Client: A threonine near the end of a target helix lies against both chains of my antibody Fv. The target is a rhodanese domain-containing protein from Pseudomonadota.

Target: MGFKALLGRANTEIETISVDDAKDHLASKDVLFIDVRETQEVQNTGGLPGHVHVPRGFLEFIADPESPMHKPELSSGKRLVLYCASGGRSALAAKTLQDMGITDVCHIAGGYTAWVESGGPTE

Starting design: VH: EVQLVQSGAEVKKPGSSVKVSCKASGYTFTVYAMHWVRQAPGQGLEWIGEILIQYDYINYNQKFKDRATLTVDKSTSTAYMELSSLRSEDTAVYYCARSAINTSSSGRFDIWGQGTLVTVSS VL: DIQMTQSPSSVSASVGDRVTITCKASQGNGNLRAWYQQKPGKSPKLLIYARSRRASGVPSRFSDSGSGTDFTLTISSLQPEDFATYFCQQRYKQSFTFGGGTKVEIK

The predicted pose of the binder on its target:
Amino acid sequence: MGFKALLGRANTEIETISVDDAKDHLASKDVLFIDVRETQEVQNTGGLPGHVHVPRGFLEFIADPESPMHKPELSSGKRLVLYCASGGRSALAAKTLQDMGITDVCHIAGGYTAWVESGGPTE
Amino acid sequence: EVQLVQSGAEVKKPGSSVKVSCKASGYTFTVYAMHWVRQAPGQGLEWIGEILIQYDYINYNQKFKDRATLTVDKSTSTAYMELSSLRSEDTAVYYCARSAINTSSSGRFDIWGQGTLVTVSS
Amino acid sequence: DIQMTQSPSSVSASVGDRVTITCKASQGNGNLRAWYQQKPGKSPKLLIYARSRRASGVPSRFSDSGSGTDFTLTISSLQPEDFATYFCQQRYKQSFTFGGGTKVEIK
């Protein structure tokens, strides 16, 4: 099974929202933006306002409450809105969280690139 | 103008197959999913399956998995649904409908074809 | 298989009436749902998707409410062009399921 099949399956199971939908959440206290990009990417560009950085490679360990790497924000009951650069990694990340039983999860179509192109604020 | 234009009505005998085409125009064919939905006379809507064209990923309703085949021709922006081993209860209007892959899971079927009546009778 | 129970199957109403249509899914998470309108001889038309997002050009008198497996379409003040059949839809575990439909007729 190659990356296209993995992305195809993920995209039929996960919730994907547009950049415009994601902008509606900027003032919400019920949403947490999760940046799954590599550390250097975030350092080079910044991220969405209020984001929590959870590199894709550590996602399972940071999200699981039983892990010593756990960040409590991810188990706070907020809706998790994942993003990466263009939407591929975040689709796979959202699928992974769903498989772990974290179901109030979505990701942003087009990722950080689409967010910036649409004039979204960054920090 | 965004359009989905389907092939014409068909009359088929039980046991045969039908292949319905859906020609897309006015948008980038490959960044959308194509869905197929049917409606028997006087009945509700029934989802047959989808193809996520960008990913070459096909997902069928389990009811149709053994009889339906979804394909596309990217060079002509045309999607196809073939249904084999036809029975009288397969008599329905068959629709194609698109959704953007970035919203395909949300059920945003925003453009539909005009429908193709397939009648299965002896 | 997931069952979608849509009720009522039909309703007679007058222009200006408030109409509610309810769907109940046997399983689902409530996030991936939509509503469609269909007039005789026409293809379905998307009204609402992703719980509460109205499709382009859909009047504000159409709204969705509910949670989990139970959700409702409300038409706050019925207009002459709203006499049609309405279908709910859900996606759960890759599968799309439609409700059986509700025919809204002139009283």
């Amino acid at each position: 099974m190659g990356f296209k099949a993995l992305l195809g399956r993920a995209n039929t199971e996960i919730e994907t929202i547009s950049v415009d939908d994601a902008k509606d959440h900027l003032a919400s206290k019920d949403v947490l933006f999760i940046d799954v990009r590599e550390t250097q990417e975030v350092q080079n560009t910044g991220g969405l306002p209020g984001h929590v950085h959870v590199p894709r490679g550590f996602l399972e360990f940071i999200a699981d409450p039983e892990s010593p790497m756990h960040k409590p924000e991810l188990s706070s009951g907020k809706r998790l809105v994942l993003y990466c650069a263009s939407g591929g990694r975040s689709a796979l990340a959202a699928k992974t969280l769903q498989d772990m039983g974290i179901t109030d999860v979505c990701h942003i179509a087009g990722g950080y690139t689409a967010w910036v192109e649409s004039g979204g604020p960054t920090e | 103008e965004v359009q989905l234009v389907q092939s014409g009505a068909e009359v088929k005998k039980p046991g045969s197959s039908v292949k319905v085409s859906c020609k897309a125009s006015g948008y980038t064919f490959t960044v959308y999913a194509m869905h197929w939905v049917r409606q028997a006379p006087g009945q509700g809507l029934e989802w047959i399956g989808e193809i996520l064209i960008q990913y070459d990923y096909i997902n069928y309703n389990q009811k149709f998995k053994d009889r339906a085949t979804l394909t596309v021709d990217k060079s002509t922006s045309t999607a196809y649904m073939e249904l084999s081993s036809l029975r009288s209860e397969d008599t329905a209007v068959y629709y194609c409908a698109r959704s953007a892959i970035n919203t395909s899971s949300s059920g945003r079927f925003d453009i539909w074809g005009q429908g193709t009546l397939v009648t299965v009778s002896s | 298989d997931i069952q979608m129970t849509q009720s009522p199957s039909s309703v007679s109403a007058s222009v200006g009436d408030r109409v509610t249509i309810t769907c109940k899914a046997s399983q689902g998470n409530g996030n991936l749902r939509a509503w469609y309108q269909q007039k005789p001889g026409k293809s379905p038309k998307l009204l609402i998707y992703a719980r509460s997002r109205r499709a382009s050009g859909v009047p504000s008198r159409f709204s969705d409410s509910g949670s989990g497996t139970d959700f409702t379409l409300t038409i706050s003040s019925l207009q002459p062009e709203d006499f049609a059949t309405y279908f709910c839809q859900q996606r759960y575990k890759q599968s799309f399921t439609f409700g059986g439909g509700t025919k809204v007729e002139i009283k």

Consultant: That is T12. Numbering is sequential along each chain; binder residues carry VH or VL, and the rest are the target's. All structures and binding outcomes here are computed, not measured.

Client: The first trial is VH Q54E, where glutamine grazes K4. How is binding affected?

Consultant: It isn't, really, in the prediction. Glutamate also just grazes K4. The parent, meaning the best design so far, stays.

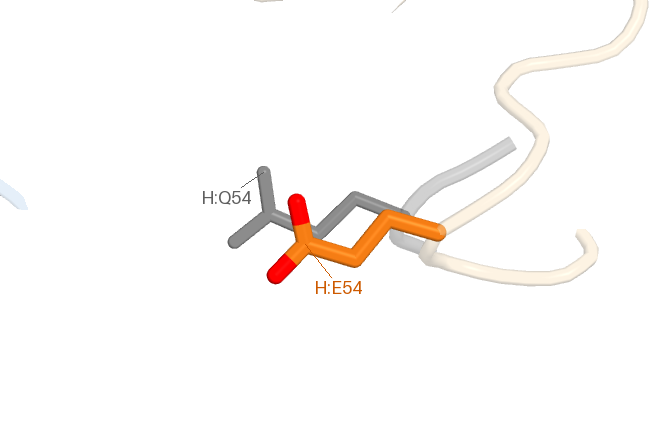
VH Q54E, old side chain gray and new orange, with no target residue (blue in other close-ups) near enough to draw. Throughout, dashed lines are the polar contacts of just the one model drawn; the text counts only contacts that most of the models share.

Client: VL R53 forms salt bridges with D21 and D24. Is binding gained or reduced with VL R53A?

Consultant: Neither; predicted binding is about unchanged. Alanine loses both bridges, but VL R51 gains one with E15, which may compensate.

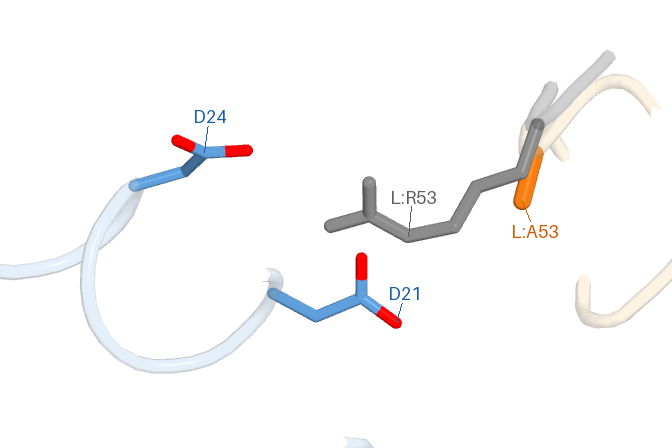
VL R53A with target D21 and D24.

Client: VH R108 has no lasting target contact. Would dropping VH R108G from the panel mean missing a better binder?

Consultant: Yes, keep it; predicted binding is far better, and it becomes the parent. Glycine makes no lasting contact either, but VH I101 now reaches T16 and I17, and VH L52 meets N11, while contacts with I14 and A109 lapse. Glycine probably lets CDR-H3 settle differently.

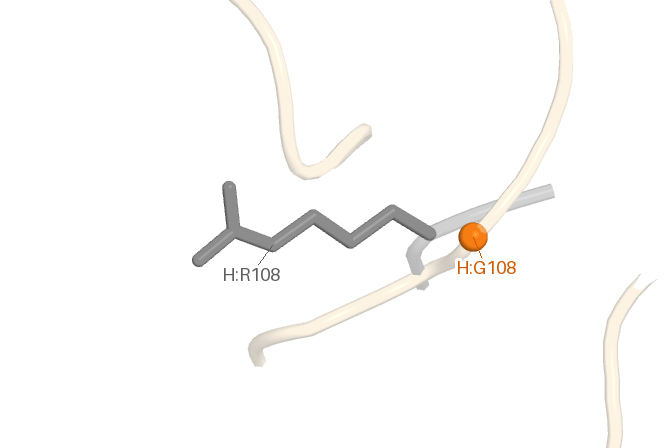
VH R108G, with no target residue near enough to draw.

Client: VH N102 now only brushes A109. Would VH N102R disrupt binding?

Consultant: No, it enhances predicted binding and is carried forward. Arginine skims A109, G110 and A114, though such light contacts hardly explain the gain.

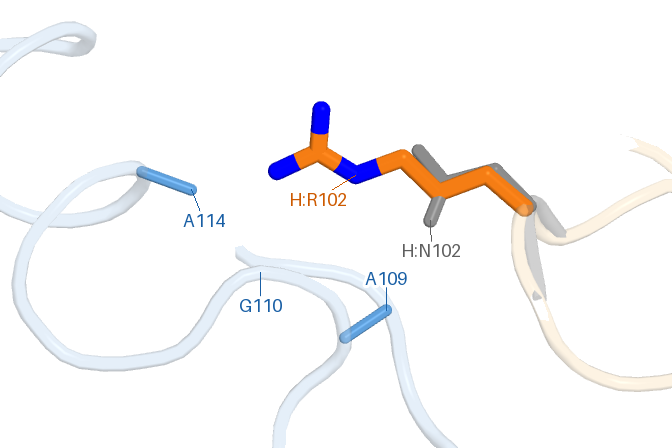
VH N102R with target A109, G110 and A114.

Client: VL K93 has no stable contact. How is binding affected by VL K93R?

Consultant: Hardly at all, as modelled, so the parent stays. Arginine keeps the charge and only brushes T12 and E13.

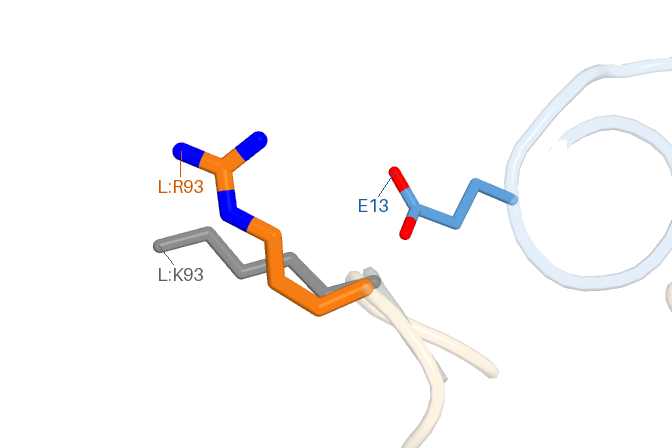
VL K93R with target E13.

Client: VH L52 rests on G8, N11 and T12, VH Y57 covers G8, R9 and T12, and VL R51 pairs with E15 and D104. Is binding gained or reduced with VH L52H, VH Y57N and VL R51K together?

Consultant: Greatly reduced, by prediction. Histidine loses steady contact, asparagine touches G8 and hydrogen-bonds to K4's backbone, and lysine bridges only E15. Losing hydrophobic cover over the helix is a plausible cause, but no replacement is isolated.

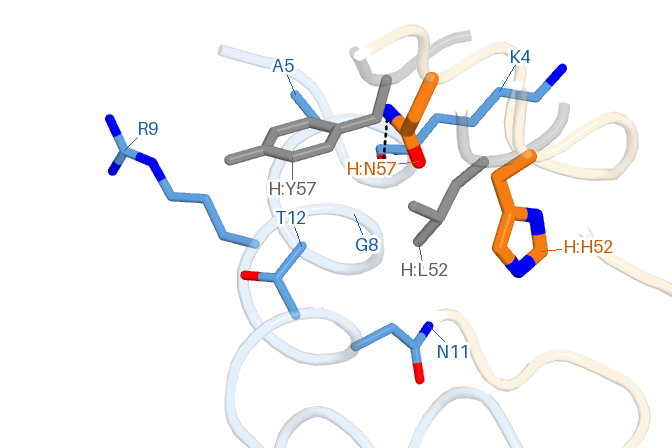
VH Y57N and VH L52H with target K4, A5, G8, R9, N11 and T12.

Client: VH Q54 still grazes K4 in this parent. Would skipping VH Q54E here mean missing a better binder?

Consultant: No, it is predicted to bind about the same. The K4 contact stays marginal, perhaps too slight for the added charge to matter.

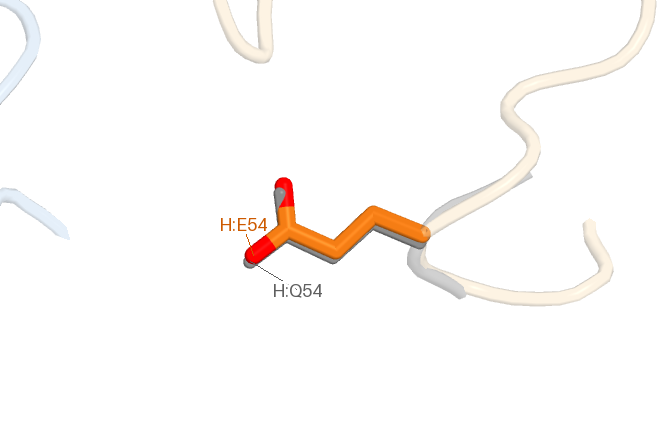
VH Q54E, with no target residue close enough to show.

Client: VH Y55 lies against K4, L7 and G8. Would VH Y55R disrupt binding?

Consultant: Yes, predicted binding weakens. Arginine keeps L7 and G8 and hydrogen-bonds to N11, but leaves K4. An aromatic ring probably suits this helix face better than a positive charge near the target's lysine.

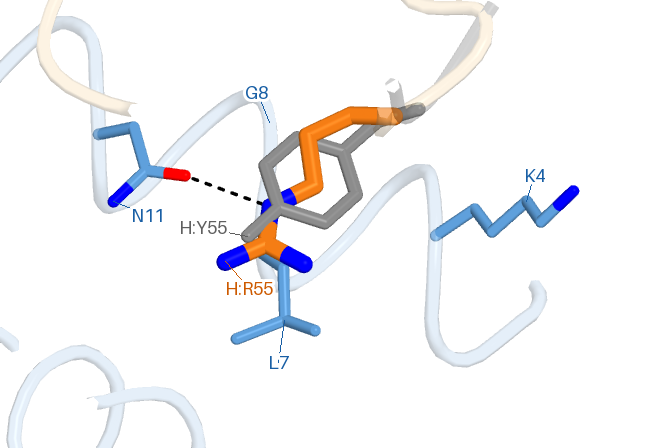
VH Y55R with target K4, L7, G8 and N11.

Client: VH Q54 grazes K4, VL N31 hydrogen-bonds to the backbone of target T103, and VL F96 has no steady contact. How is binding affected by combining VH Q54E, VL N31Y and VL F96L?

Consultant: Positively, in the prediction, and all three enter the parent. The tyrosine lies against T103 and D104, the glutamate still grazes K4, and the leucine makes no lasting contact. VH E50 and VH S105 also meet T12. The tyrosine's broader surface may help, but I cannot separate that from indirect effects of its companions.

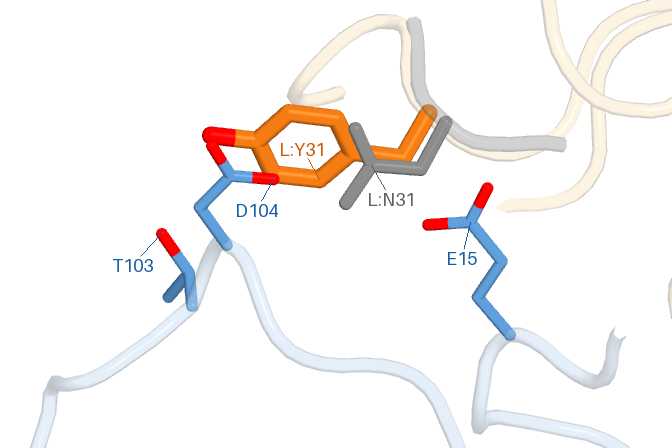
VL N31Y with target E15, T103 and D104.

Client: VH Y57 covers A5, G8, R9 and T12, VL R53 bridges D21 and D24, and VL R91 rests on T12 and bonds to its backbone. Is binding gained or reduced with VH Y57L, VL R53K and VL R91H?

Consultant: Reduced, as computed. Leucine keeps only G8, lysine only D21, and histidine only the hydrogen bond. Since VL R53A is tolerated in the starting design, I suspect the lost packing around T12, though the blame cannot be divided.

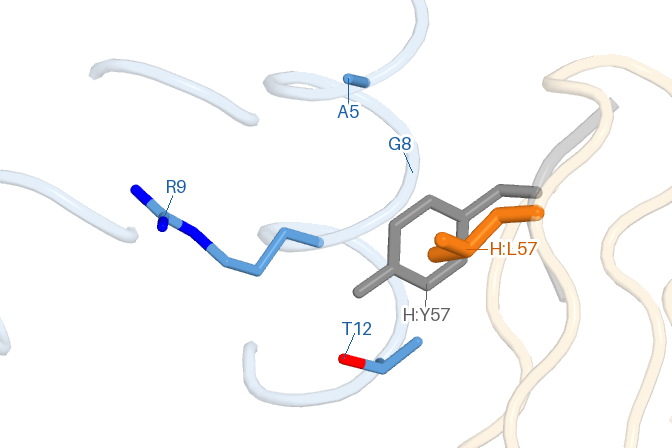
VH Y57L with target A5, G8, R9 and T12.

Client: VH V31 lacks steady contact, VH E54 grazes K4, and VH S105 touches T12 and shares a backbone hydrogen bond with N11. Would dropping the combination of VH V31S, VH E54Q and VH S105G mean missing a better binder?

Consultant: No, expected binding is about the same. The first two positions remain peripheral. Glycine loses T12 but keeps the N11 bond, which needs no side chain, and VH S106 gains bonds to the backbones of N11 and T12.

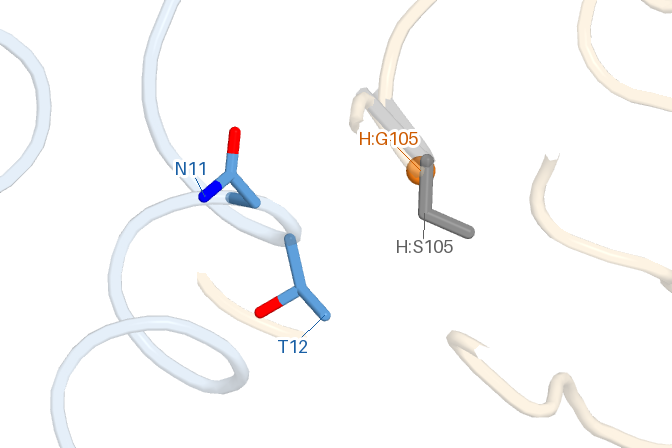
VH S105G with target N11 and T12.

Client: Would VH S105G alone, replacing that serine beside N11 and T12, disrupt binding?

Consultant: No, modelled binding looks undisturbed. The backbone bond survives again, so the serine's touch on T12 seems dispensable. The parent stays.

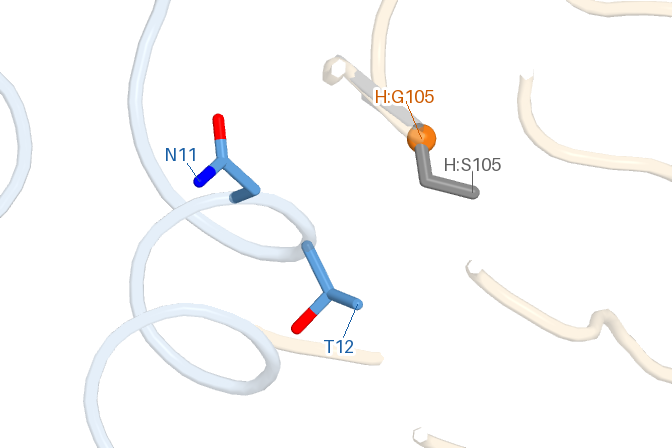
VH S105G beside target N11 and T12.

Client: VH I101 contacts T16 and I17, VL Y31 contacts T103 and D104, and VL Q94 hydrogen-bonds to T12 and touches E13. How is binding affected by VH I101T, VL Y31N and VL Q94E together?

Consultant: Negatively, by prediction. Threonine loses I17, asparagine trades the ring's packing for a bond to T103's backbone, and glutamate sits against R9 and the like-charged E13. Lost packing or repulsion could each contribute.

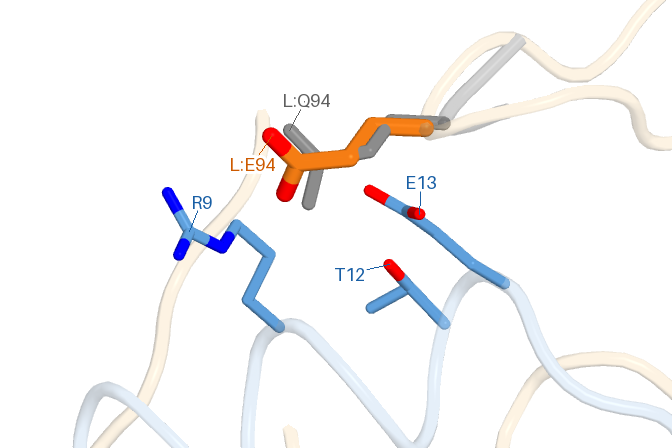
VL Q94E with target R9, T12 and E13.

Client: VL R91 both leans on T12 and bonds to its backbone. Is binding gained or reduced with VL R91Y?

Consultant: Reduced, as modelled. Tyrosine still touches T12 but loses the hydrogen bond, and VH S106 and VL L32 lose I14. Arginine may fit because it supplies both packing and bonding, whereas tyrosine and histidine each supply only one.

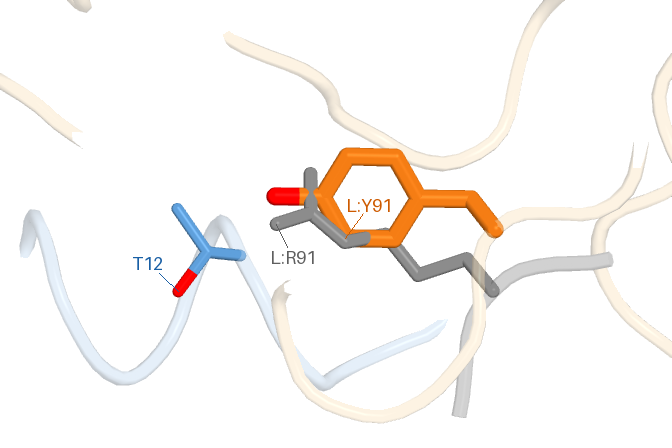
VL R91Y with target T12.

Client: VL Q94 bonds to T12 and touches E13. Would omitting VL Q94E as a single replacement mean missing a better binder?

Consultant: No, predicted binding is about the same, although glutamate holds no steady contact here. That points toward VH I101T or VL Y31N as the source of the earlier combined loss.

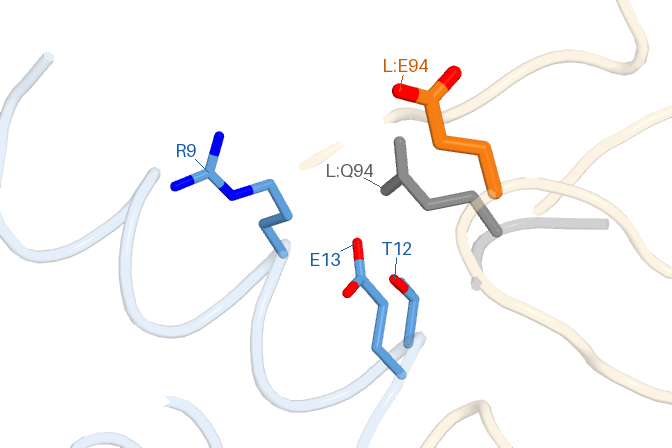
VL Q94E beside target R9, T12 and E13.

Client: In this parent, VL K93 brushes T12 and E13. Would VL K93R disrupt binding?

Consultant: No, computed binding looks undisturbed. Arginine brushes the same residues, so either positive side chain seems acceptable at this edge.

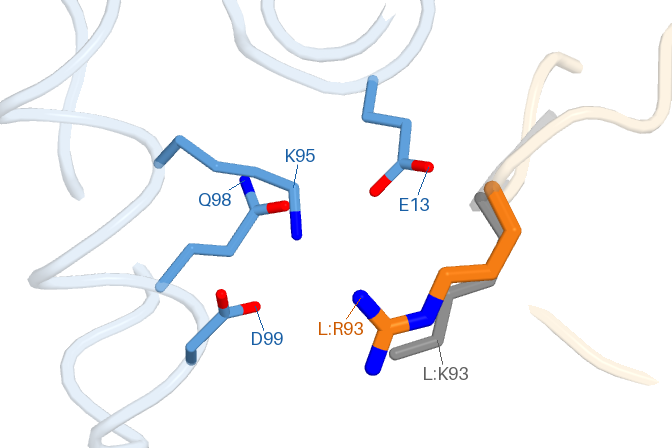
VL K93R with target E13, K95, Q98 and D99.

Client: VH S104 sits against T16. How is binding affected by VH S104H?

Consultant: Negatively, in the prediction. Histidine touches N11, I14 and T16 and hydrogen-bonds to their backbones, yet VH E50 and VH S105 lose T12. The larger ring may displace the loop, costing more than its new bonds repay.

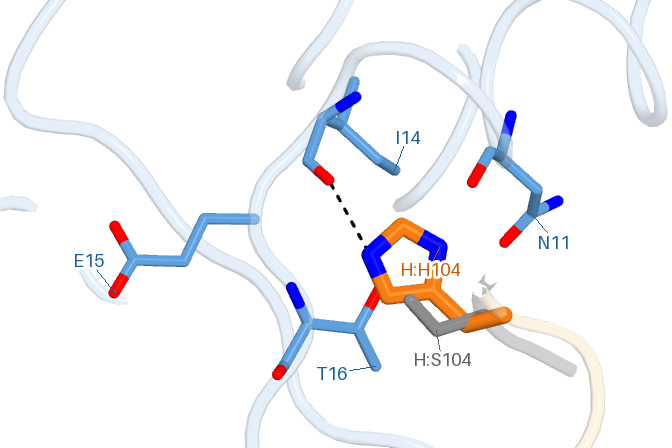
VH S104H with target N11, I14, E15 and T16.

Client: Which design comes out best overall?

Consultant: The one carrying VH Q54E, VH N102R, VH R108G, VL N31Y and VL F96L. It is predicted to bind far better than the start, with a confidently modelled interface.

Final design: VH: EVQLVQSGAEVKKPGSSVKVSCKASGYTFTVYAMHWVRQAPGQGLEWIGEILIEYDYINYNQKFKDRATLTVDKSTSTAYMELSSLRSEDTAVYYCARSAIRTSSSGGFDIWGQGTLVTVSS VL: DIQMTQSPSSVSASVGDRVTITCKASQGNGYLRAWYQQKPGKSPKLLIYARSRRASGVPSRFSDSGSGTDFTLTISSLQPEDFATYFCQQRYKQSLTFGGGTKVEIK

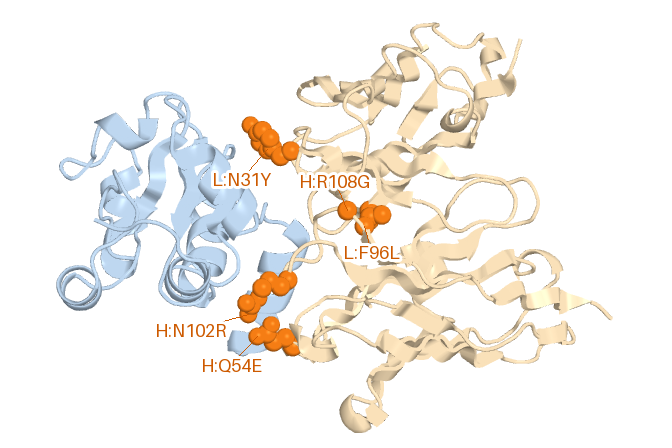
The final complex, target pale blue and binder pale orange, with side chains that differ from the start as orange spheres.

Client: What does this target want from a binder?

Consultant: The predictions favor hydrophobic and aromatic cover over the helix from K4 to T12, where G8 leaves room for close approach. VH L52, VH Y55 and VH Y57 provide it, and VL R91 holds T12 by both packing and a backbone bond. Alongside, they appear to favor hydrophobic VH I101 on T16 and I17, aromatic VL Y31 on T103 and D104, and positive VL R51 between E15 and D104. Among these, only VH Y55 and VL R91 are tested singly.

In CDR-H3, they favor glycine at VH 108, arginine at VH 102 and a small side chain at VH 104. VH 54, VH 105, VL 53, VL 93 and VL 94 tolerate the replacements tried. The predictions argue against thinning the helix cover, and against arginine at VH 55 or VH 108, tyrosine at VL 91 and histidine at VH 104, even where new hydrogen bonds appear.